# Side-chain changes in a minibinder against a Ruminococcus metallo-hydrolase

The target, an MBL fold metallo-hydrolase from Ruminococcus: MEITKIMLGELASNCYVQPVGNGKCVVVDIGGDAPVLFRRLGMLGLEPAAILLTHGHYDHIAGVEQVREKYDIPVYVHTLDAHMLTDGHANLGDWISTQPFQPVQAWETVEDGDTLQFGDSTFTVLHTPGHTSGSVCWRSDDVLYTGDTLFRMSRGRTDFPDGDDAKMLESFRKLKALEGEYRVLPGHNEESTLSFEKAHNPTMRGL

The starting minibinder, 68 residues long: QELSEEERDDREEQRRRNRRLVRELMRQRDYERLREILKYLFPGEVPEGQEFTDEEIEELLLQIVDPM

This is the structural model for those sequences.
Amino acid sequence: MEITKIMLGELASNCYVQPVGNGKCVVVDIGGDAPVLFRRLGMLGLEPAAILLTHGHYDHIAGVEQVREKYDIPVYVHTLDAHMLTDGHANLGDWISTQPFQPVQAWETVEDGDTLQFGDSTFTVLHTPGHTSGSVCWRSDDVLYTGDTLFRMSRGRTDFPDGDDAKMLESFRKLKALEGEYRVLPGHNEESTLSFEKAHNPTMRGL
Amino acid sequence: QELSEEERDDREEQRRRNRRLVRELMRQRDYERLREILKYLFPGEVPEGQEFTDEEIEELLLQIVDPM
């Protein structure tokens, strides 16, 4: 089944819709514009079973509560970013959004190595701190949702509160050590592959 | 390195969204909020009473909203 990418919200973060069989899907990050996502899900004939978050910054979560409430589905976030789901100071929305942040009302926490099963698909958590302390990549088959850790030919910034450059480099070593080929589906901009990033990414090739 | 057509389209949309957000923040003309943003995000890096031109404010906000 084809994964759909939708740029949503004030900062155009990538929302991914992964079909998981029987008319169900998983949604990865929802940066805003929930009505746009509702229309796209209707056009695709898909109903979400869960929301998976790569990290807790507002531009990746601003549409989560509207979607969570509409479908009555779980939200998964790493333990270390969970506080950002209700704290606009911590998620930066109080500082740089033009709209009030709508707190998420319910979530489940995950840790490194946890697996979740939705329909035909397994999702594995890789804890990749650096951009935030609770940043993760979600791995499903040959797909890697990298949030704001790995971008095509770049990396997420580490200079905001809760950022850590040394941890980002450790996280890049963890990604470089992965075996197999992966589509890299980042939190912003275009996709790539892990083999391409191992060969060309300035941060990754130097490790 | 040269970007493909798809890469240029995604990055152009990112830039458009970033500029739109920055223009809205500047339209609100809340320079006390800007000072608080800078103090929160980059503590100790903005001298007390620092004056900024509109161009400097735009550049700082564009840096703040950049995920890279």

The site consisted largely of loops. Binder helix 1 ran from target Arg152 and Glu190, past Met7 and Leu11, to Thr98. Helix 2 lay against target Trp95, Ile96, Phe160 and Pro161, while the end of helix 3 and the tail met target Arg157 and Phe151. Nothing was assayed: all structures and effects on binding are predictions from a model.

## Glu7Asp + Tyr40Ile

In helix 1, binder Glu7 formed a salt bridge with target Arg152 but sat against the like-charged Glu190. In helix 2, Tyr40 rested on target Trp95 and Pro161 and hydrogen-bonded to the His89 backbone.

The pair of changes was predicted to be tolerated, without gain, and was not kept. Asp7 retained only target Glu190, and Ile40 only Trp95. Reduced charge repulsion may have offset the lost contacts.

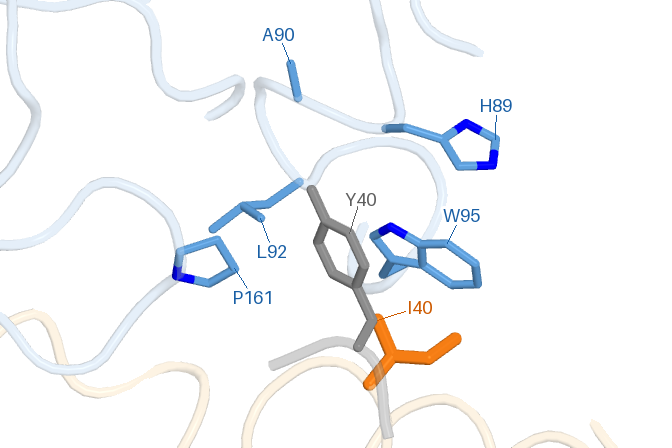
Tyr40Ile near target His89, Trp95 and Pro161, with the old side chain gray, the new one orange and target residues blue. Only one of the repeated predictions is pictured each time, with dashes for its possible hydrogen bonds; the text follows the consensus of the predictions, so the two can differ.

## Glu13Phe + Leu21Trp + Arg33Met

On helix 1, Glu13 touched target Met7, and Leu21 lay among target Glu10, Leu11 and Thr98. From helix 2, Arg33 hydrogen-bonded to the target backbone at Asp94, Trp95 and Ser97.

Computed binding went down sharply, so the starting design stood. The mutant could not be placed reliably. Tryptophan may be too large here, and methionine cannot replace arginine's hydrogen bonds, but neither effect was isolated.

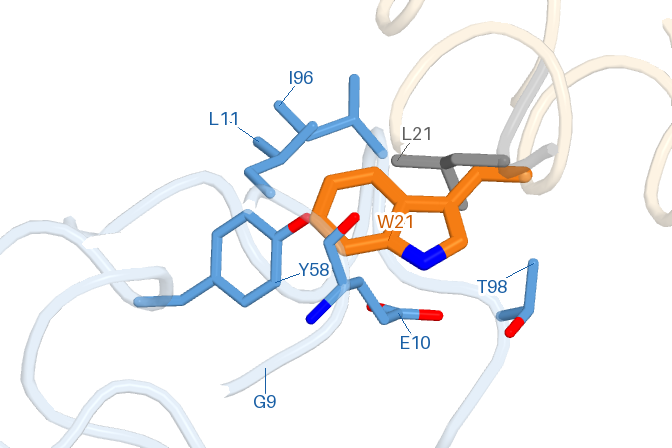
Leu21Trp laid onto the earlier pose, near target Glu10, Leu11 and Thr98.

## Glu7Asp + Gln28Tyr

Binder Glu7, between target Arg152 and Glu190, was shortened again. Gln28, at the far end of helix 1, only grazed target Thr98.

This combination was expected to enhance affinity and became the best design so far. Asp7 again lost both the salt bridge and the close approach of like charges, while still touching target Glu190. Tyr28 found no lasting partner. Relief of repulsion is plausible, though the contacts do not clearly explain the gain.

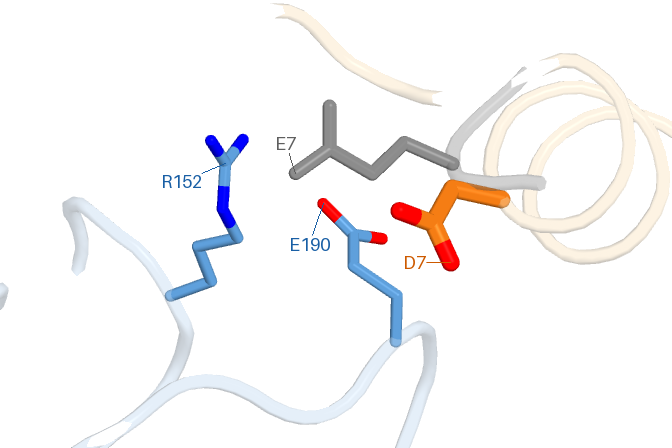
Glu7Asp beside target Arg152 and Glu190.

## Arg11Glu + Leu25Phe + Glu36Arg

In helix 1, Arg11 touched target Asn189 and formed a salt bridge with Glu190, while Leu25 brushed target Ile96, Ser97 and Thr98. Glu36 in helix 2 just reached target Trp95.

Predicted binding was far weaker, and the changes were dropped. No dependable pose emerged. Placing an acid opposite target Glu190 would turn attraction into repulsion, making Arg11Glu a reasonable suspect, although the other changes may have contributed.

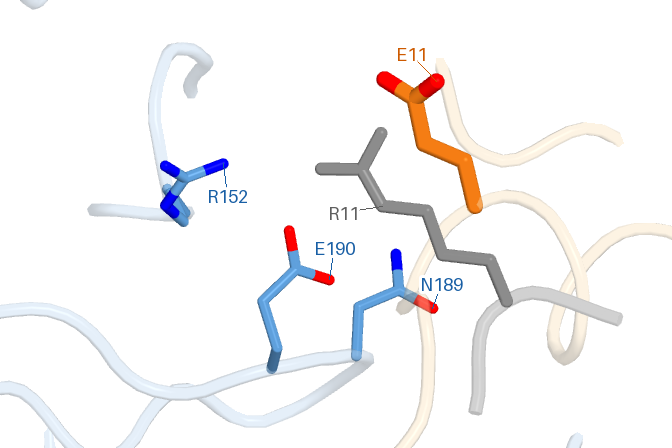
Arg11Glu superimposed on the earlier pose, with target Arg152, Asn189 and Glu190.

## Ile37Phe + Phe42His + Val65Ile

Binder Ile37 in helix 2 sat on target Trp95, Phe42 in the following loop on target Asp159 and Phe160, and Val65 in helix 3 on target Leu11.

The set was predicted to be severely damaging and was discarded. Phe37 reached target Ile96 as well as Trp95, and Ile65 kept Leu11, but His42 only skimmed Asp159. Binder Tyr40, Leu41 and Met68 also lost contacts. A more polar residue at 42 and extra bulk at 37 may have unsettled the hydrophobic packing.

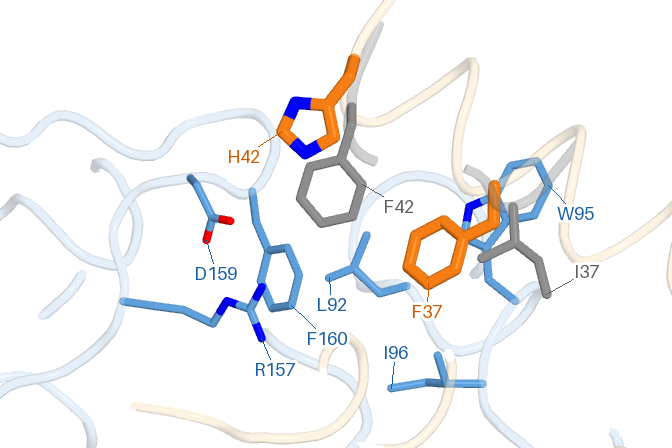
Ile37Phe and Phe42His with target Trp95, Ile96, Asp159 and Phe160.

## Leu21Phe + Tyr28Gln + Arg33Lys

At this point binder Leu21 touched target Glu10 and Leu11, Tyr28 had no stable contact, and Arg33 hydrogen-bonded to the target Trp95 backbone.

Computed binding went up, and all three changes were carried forward. Phe21 extended to target Thr98, and the restored Gln28 both touched that residue and hydrogen-bonded to its backbone. Lys33 hardly reached target Trp95, but binder Arg29 took over the backbone bond. A better hold on this stretch of the target probably helped, despite some losses earlier in helix 1.

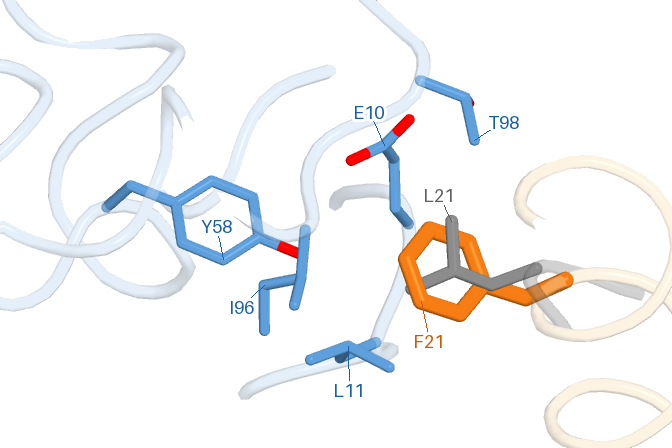
Leu21Phe among target Glu10, Leu11, Ile96 and Thr98.

## Glu24Asn + Arg29Ala + Met68Ile

Glu24 in helix 1 leaned on target Thr98, and Arg29 in the next loop bonded to the target backbone at Trp95 and Ser97. The binder's last residue, Met68, lay on target Phe151 and Ser154.

These changes were expected to reduce affinity greatly and were not retained. Asn24 and Ile68 made only glancing contacts, and Ala29 none that persisted. Binder Asp66 and Pro67 also lost their backbone hydrogen bonds to target Arg157, suggesting that a branched terminal residue may have displaced the tail.

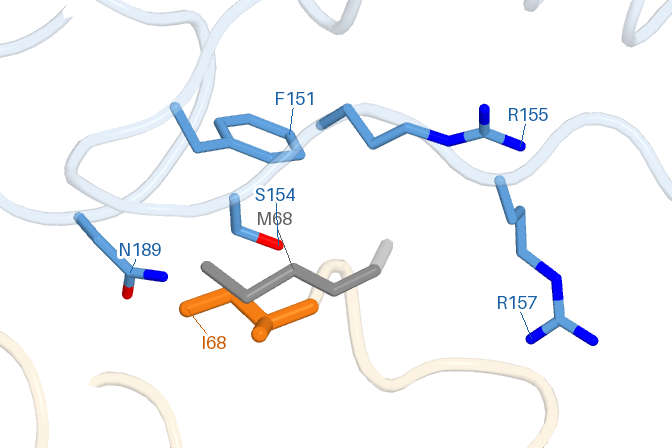
Met68Ile near target Phe151, Ser154 and Arg157.

## Phe21Leu + Glu48Pro

Binder Phe21 contacted target Glu10, Leu11 and Thr98. Glu48, in the loop between helices 2 and 3, had no regular target partner.

Predicted binding was stronger, making this the best design so far. Leu21 kept the same neighbors, binder Asp10 and Glu13 gained contact with target Met7, and Gln14 regained its hydrogen bond to target His188. Pro48 stayed out of the interface. Leucine may let helix 1 seat better, or proline may stiffen the loop; the mutant does not separate the two.

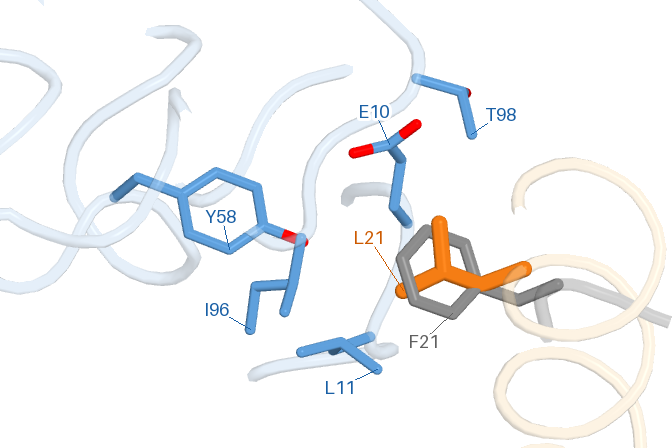
Phe21Leu among target Glu10, Leu11, Ile96 and Thr98.

## Asp10Trp + Arg11His

These helix 1 neighbors both made salt bridges, Asp10 with target Lys5 and Arg11 with target Glu190. Asp10 also touched target Met7.

Computed binding fell steeply, and both original residues stayed. The mutant's placement was uncertain. Neither tryptophan nor a mostly neutral histidine would preserve the charge pairing, which probably helps to position this end of the helix.

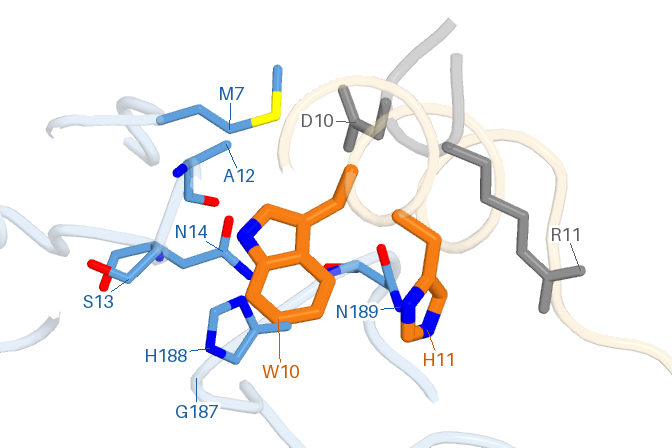
Asp10Trp and Arg11His laid onto the earlier pose, near target Met7, His188 and Asn189.

## Asn18Met + Ile64Gln

Asn18 in helix 1 was in marginal contact with target Leu11. Ile64 in helix 3 rested against target Phe160, and its backbone bonded to target Arg157.

A large loss of affinity was predicted, so the pair was set aside. With no trustworthy pose, the cause is unclear, though polar glutamine seems a poor partner for the target's aromatic ring.

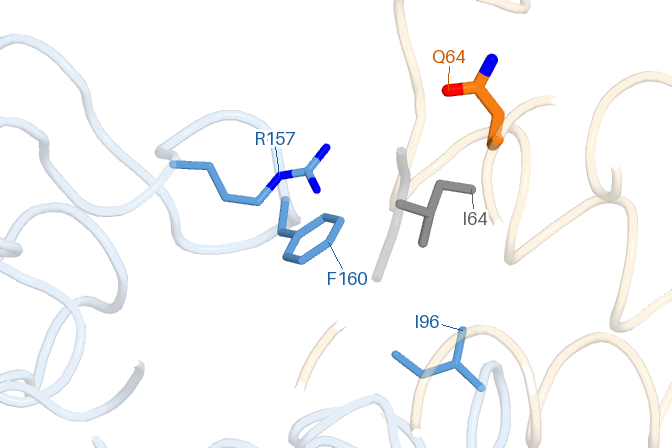
Ile64Gln overlaid on the earlier pose, with target Ile96, Arg157 and Phe160.

## Gln1Val + Glu13Val

The binder's N-terminal Gln1 touched target Phe196 and bonded through its backbone to target Arg152. Glu13 in helix 1 lay on target Met7.

Predicted binding was essentially unchanged, and the best design so far remained. Val1 lost its hold on the target, while Val13 still met Met7, and other contacts came and went. The N-terminal contacts therefore looked dispensable, as did the charge at position 13.

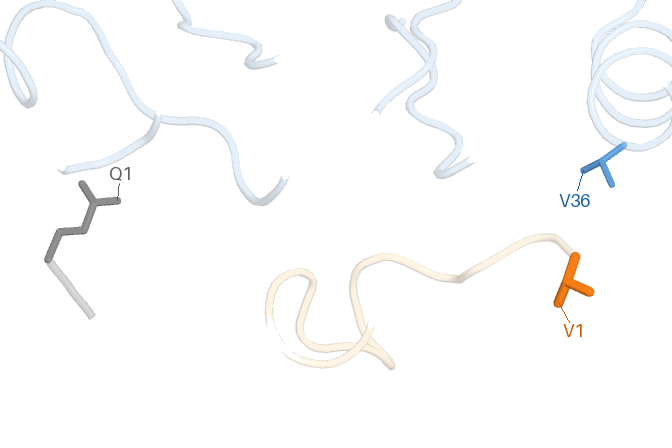
Gln1Val with target Val36, the old binder laid onto the new pose.

## Leu25Tyr + Phe42Leu + Met68Gln

Binder Leu25 now sat against target Ile96 and Thr98, Phe42 lightly touched target Arg157 and Asp159, and Met68 covered target Phe151 and Ser154.

Together the changes were predicted to be highly damaging, and none was kept. The binder had no well-defined position. A bulky ring at 25 or a polar amide beside target Phe151 could each be costly, and a role for position 42 cannot be excluded.

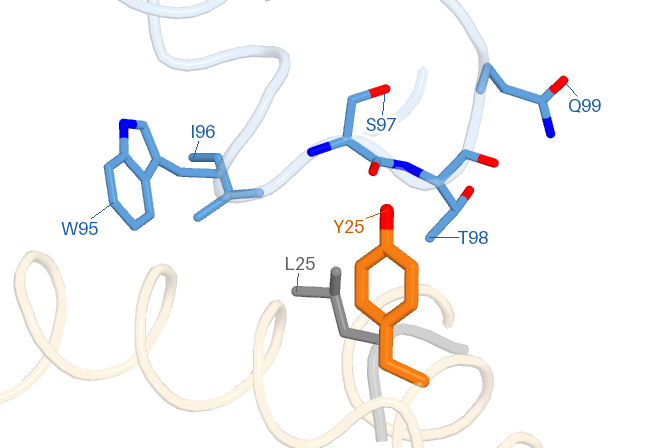
Leu25Tyr laid onto the earlier pose, beside target Trp95, Ile96, Ser97 and Thr98.

## Glu2Asp + Leu21Lys

Near the binder's N-terminus, Glu2 scarcely reached target Arg152, whereas Leu21 nestled among target Glu10, Leu11 and Thr98.

Computed binding dropped far below that of the best design so far, which was retained. No reliable pose was obtained. The likelier cause is a charge placed where leucine had packed, a cost that nearby target Glu10 apparently did not repay.

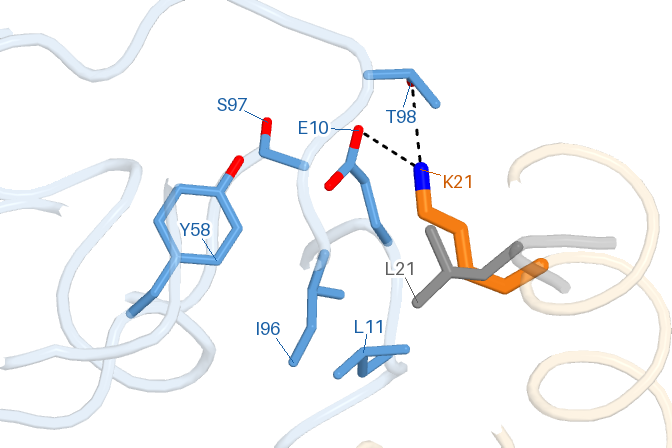
Leu21Lys with target Glu10, Leu11, Ile96 and Thr98.

## Asp7Lys + Leu25Arg

Toward opposite ends of helix 1, Asp7 touched target Glu190, and Leu25 touched target Ile96 and Thr98.

This mutant was expected to reduce affinity substantially and went no further. Lys7 contacted target Glu190 but brought its charge close to target Arg152, and Arg25 merely skimmed the target from Trp95 to Thr98. Binder Gln1 and Leu3 lost contacts too. Repulsion at one end and looser packing at the other may have combined.

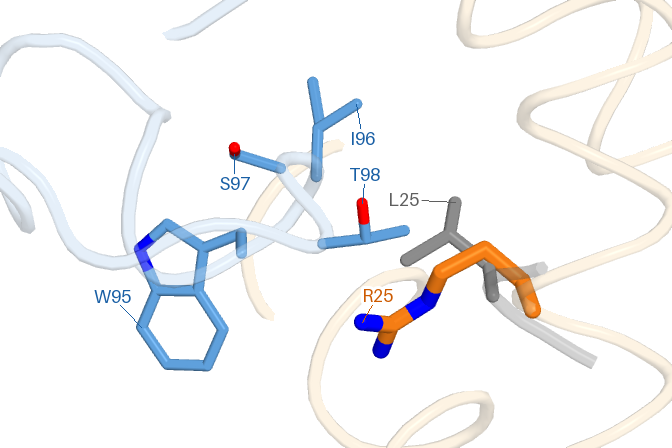
Leu25Arg beside target Trp95, Ile96, Ser97 and Thr98.

## Leu25Ile + Ile64Met

Both changes preserved hydrophobic character. Binder Leu25 spanned target Ile96 and Thr98, while Ile64 met target Phe160 and bonded through its backbone to Arg157.

Predicted binding was much weaker, and neither change was adopted. Ile25 kept target Ile96 but lost Thr98. Met64 held the backbone bond but exchanged target Phe160 for Ile96. Side-chain shape thus appeared to matter at one or both positions.

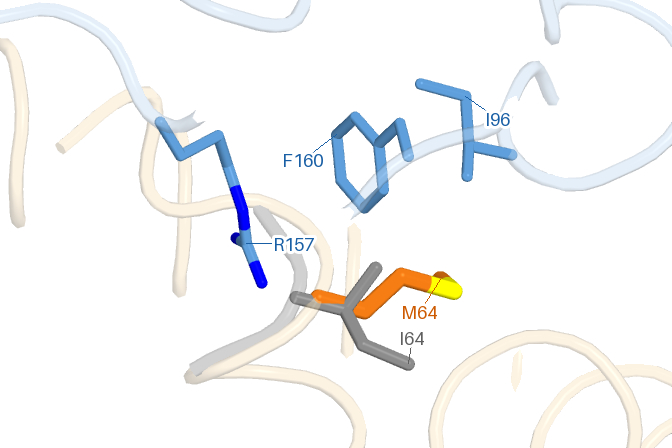
Ile64Met near target Ile96, Arg157 and Phe160.

## The final design

The best design overall came from the Phe21Leu + Glu48Pro mutant: QELSEEDRDDREEQRRRNRRLVRELMRQRDYEKLREILKYLFPGEVPPGQEFTDEEIEELLLQIVDPM

It differed from the start by Glu7Asp + Arg33Lys + Glu48Pro, since positions 21 and 28 had reverted. Its predicted binding was far stronger than the start's, and its interface was modelled with confidence, although none of these changes was tested alone.

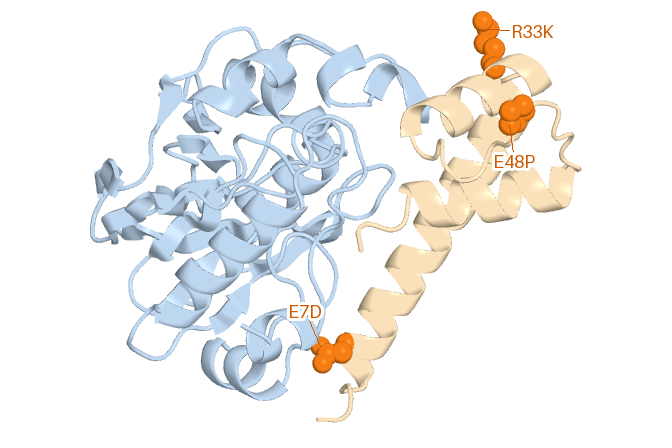
The final complex, with the target pale blue, the binder pale orange and side chains that differ from the start as orange spheres.

## What this target wants from a binder

The predictions favor matched charges along helix 1: binder Asp10 opposite target Lys5, Arg11 opposite Glu190, and Arg17 opposite Asp33, with a short aspartate at position 7. Binder Gln14 adds hydrogen bonds to target His188 and the Leu11 backbone. Further along, they favor leucine at 21 and 25 against target Leu11, Ile96 and Thr98, followed by binder Gln28 and Arg29 to hydrogen-bond with the target backbone.

Across the rest of the interface, the favored design places hydrophobic Ile37, Tyr40, Leu41 and Ile64 on the target patch around Trp95 and Phe160, and Val65 on target Leu11. Binder Pro67 and Met68 cover target Phe151, while the backbone of the binder's C-terminal stretch holds target Arg157. Binder positions 1, 13 and 40 appear to allow some latitude.

Because the changes came in groups, the cautions are inferences. The predictions argue against removing the charges at binder positions 10 and 11, putting tryptophan or lysine at 21, or making 42, 64 or 68 more polar. Every mutant that replaced binder Leu25, Phe42, Ile64 or Met68 had far weaker computed binding, even when the replacement was another hydrophobic residue.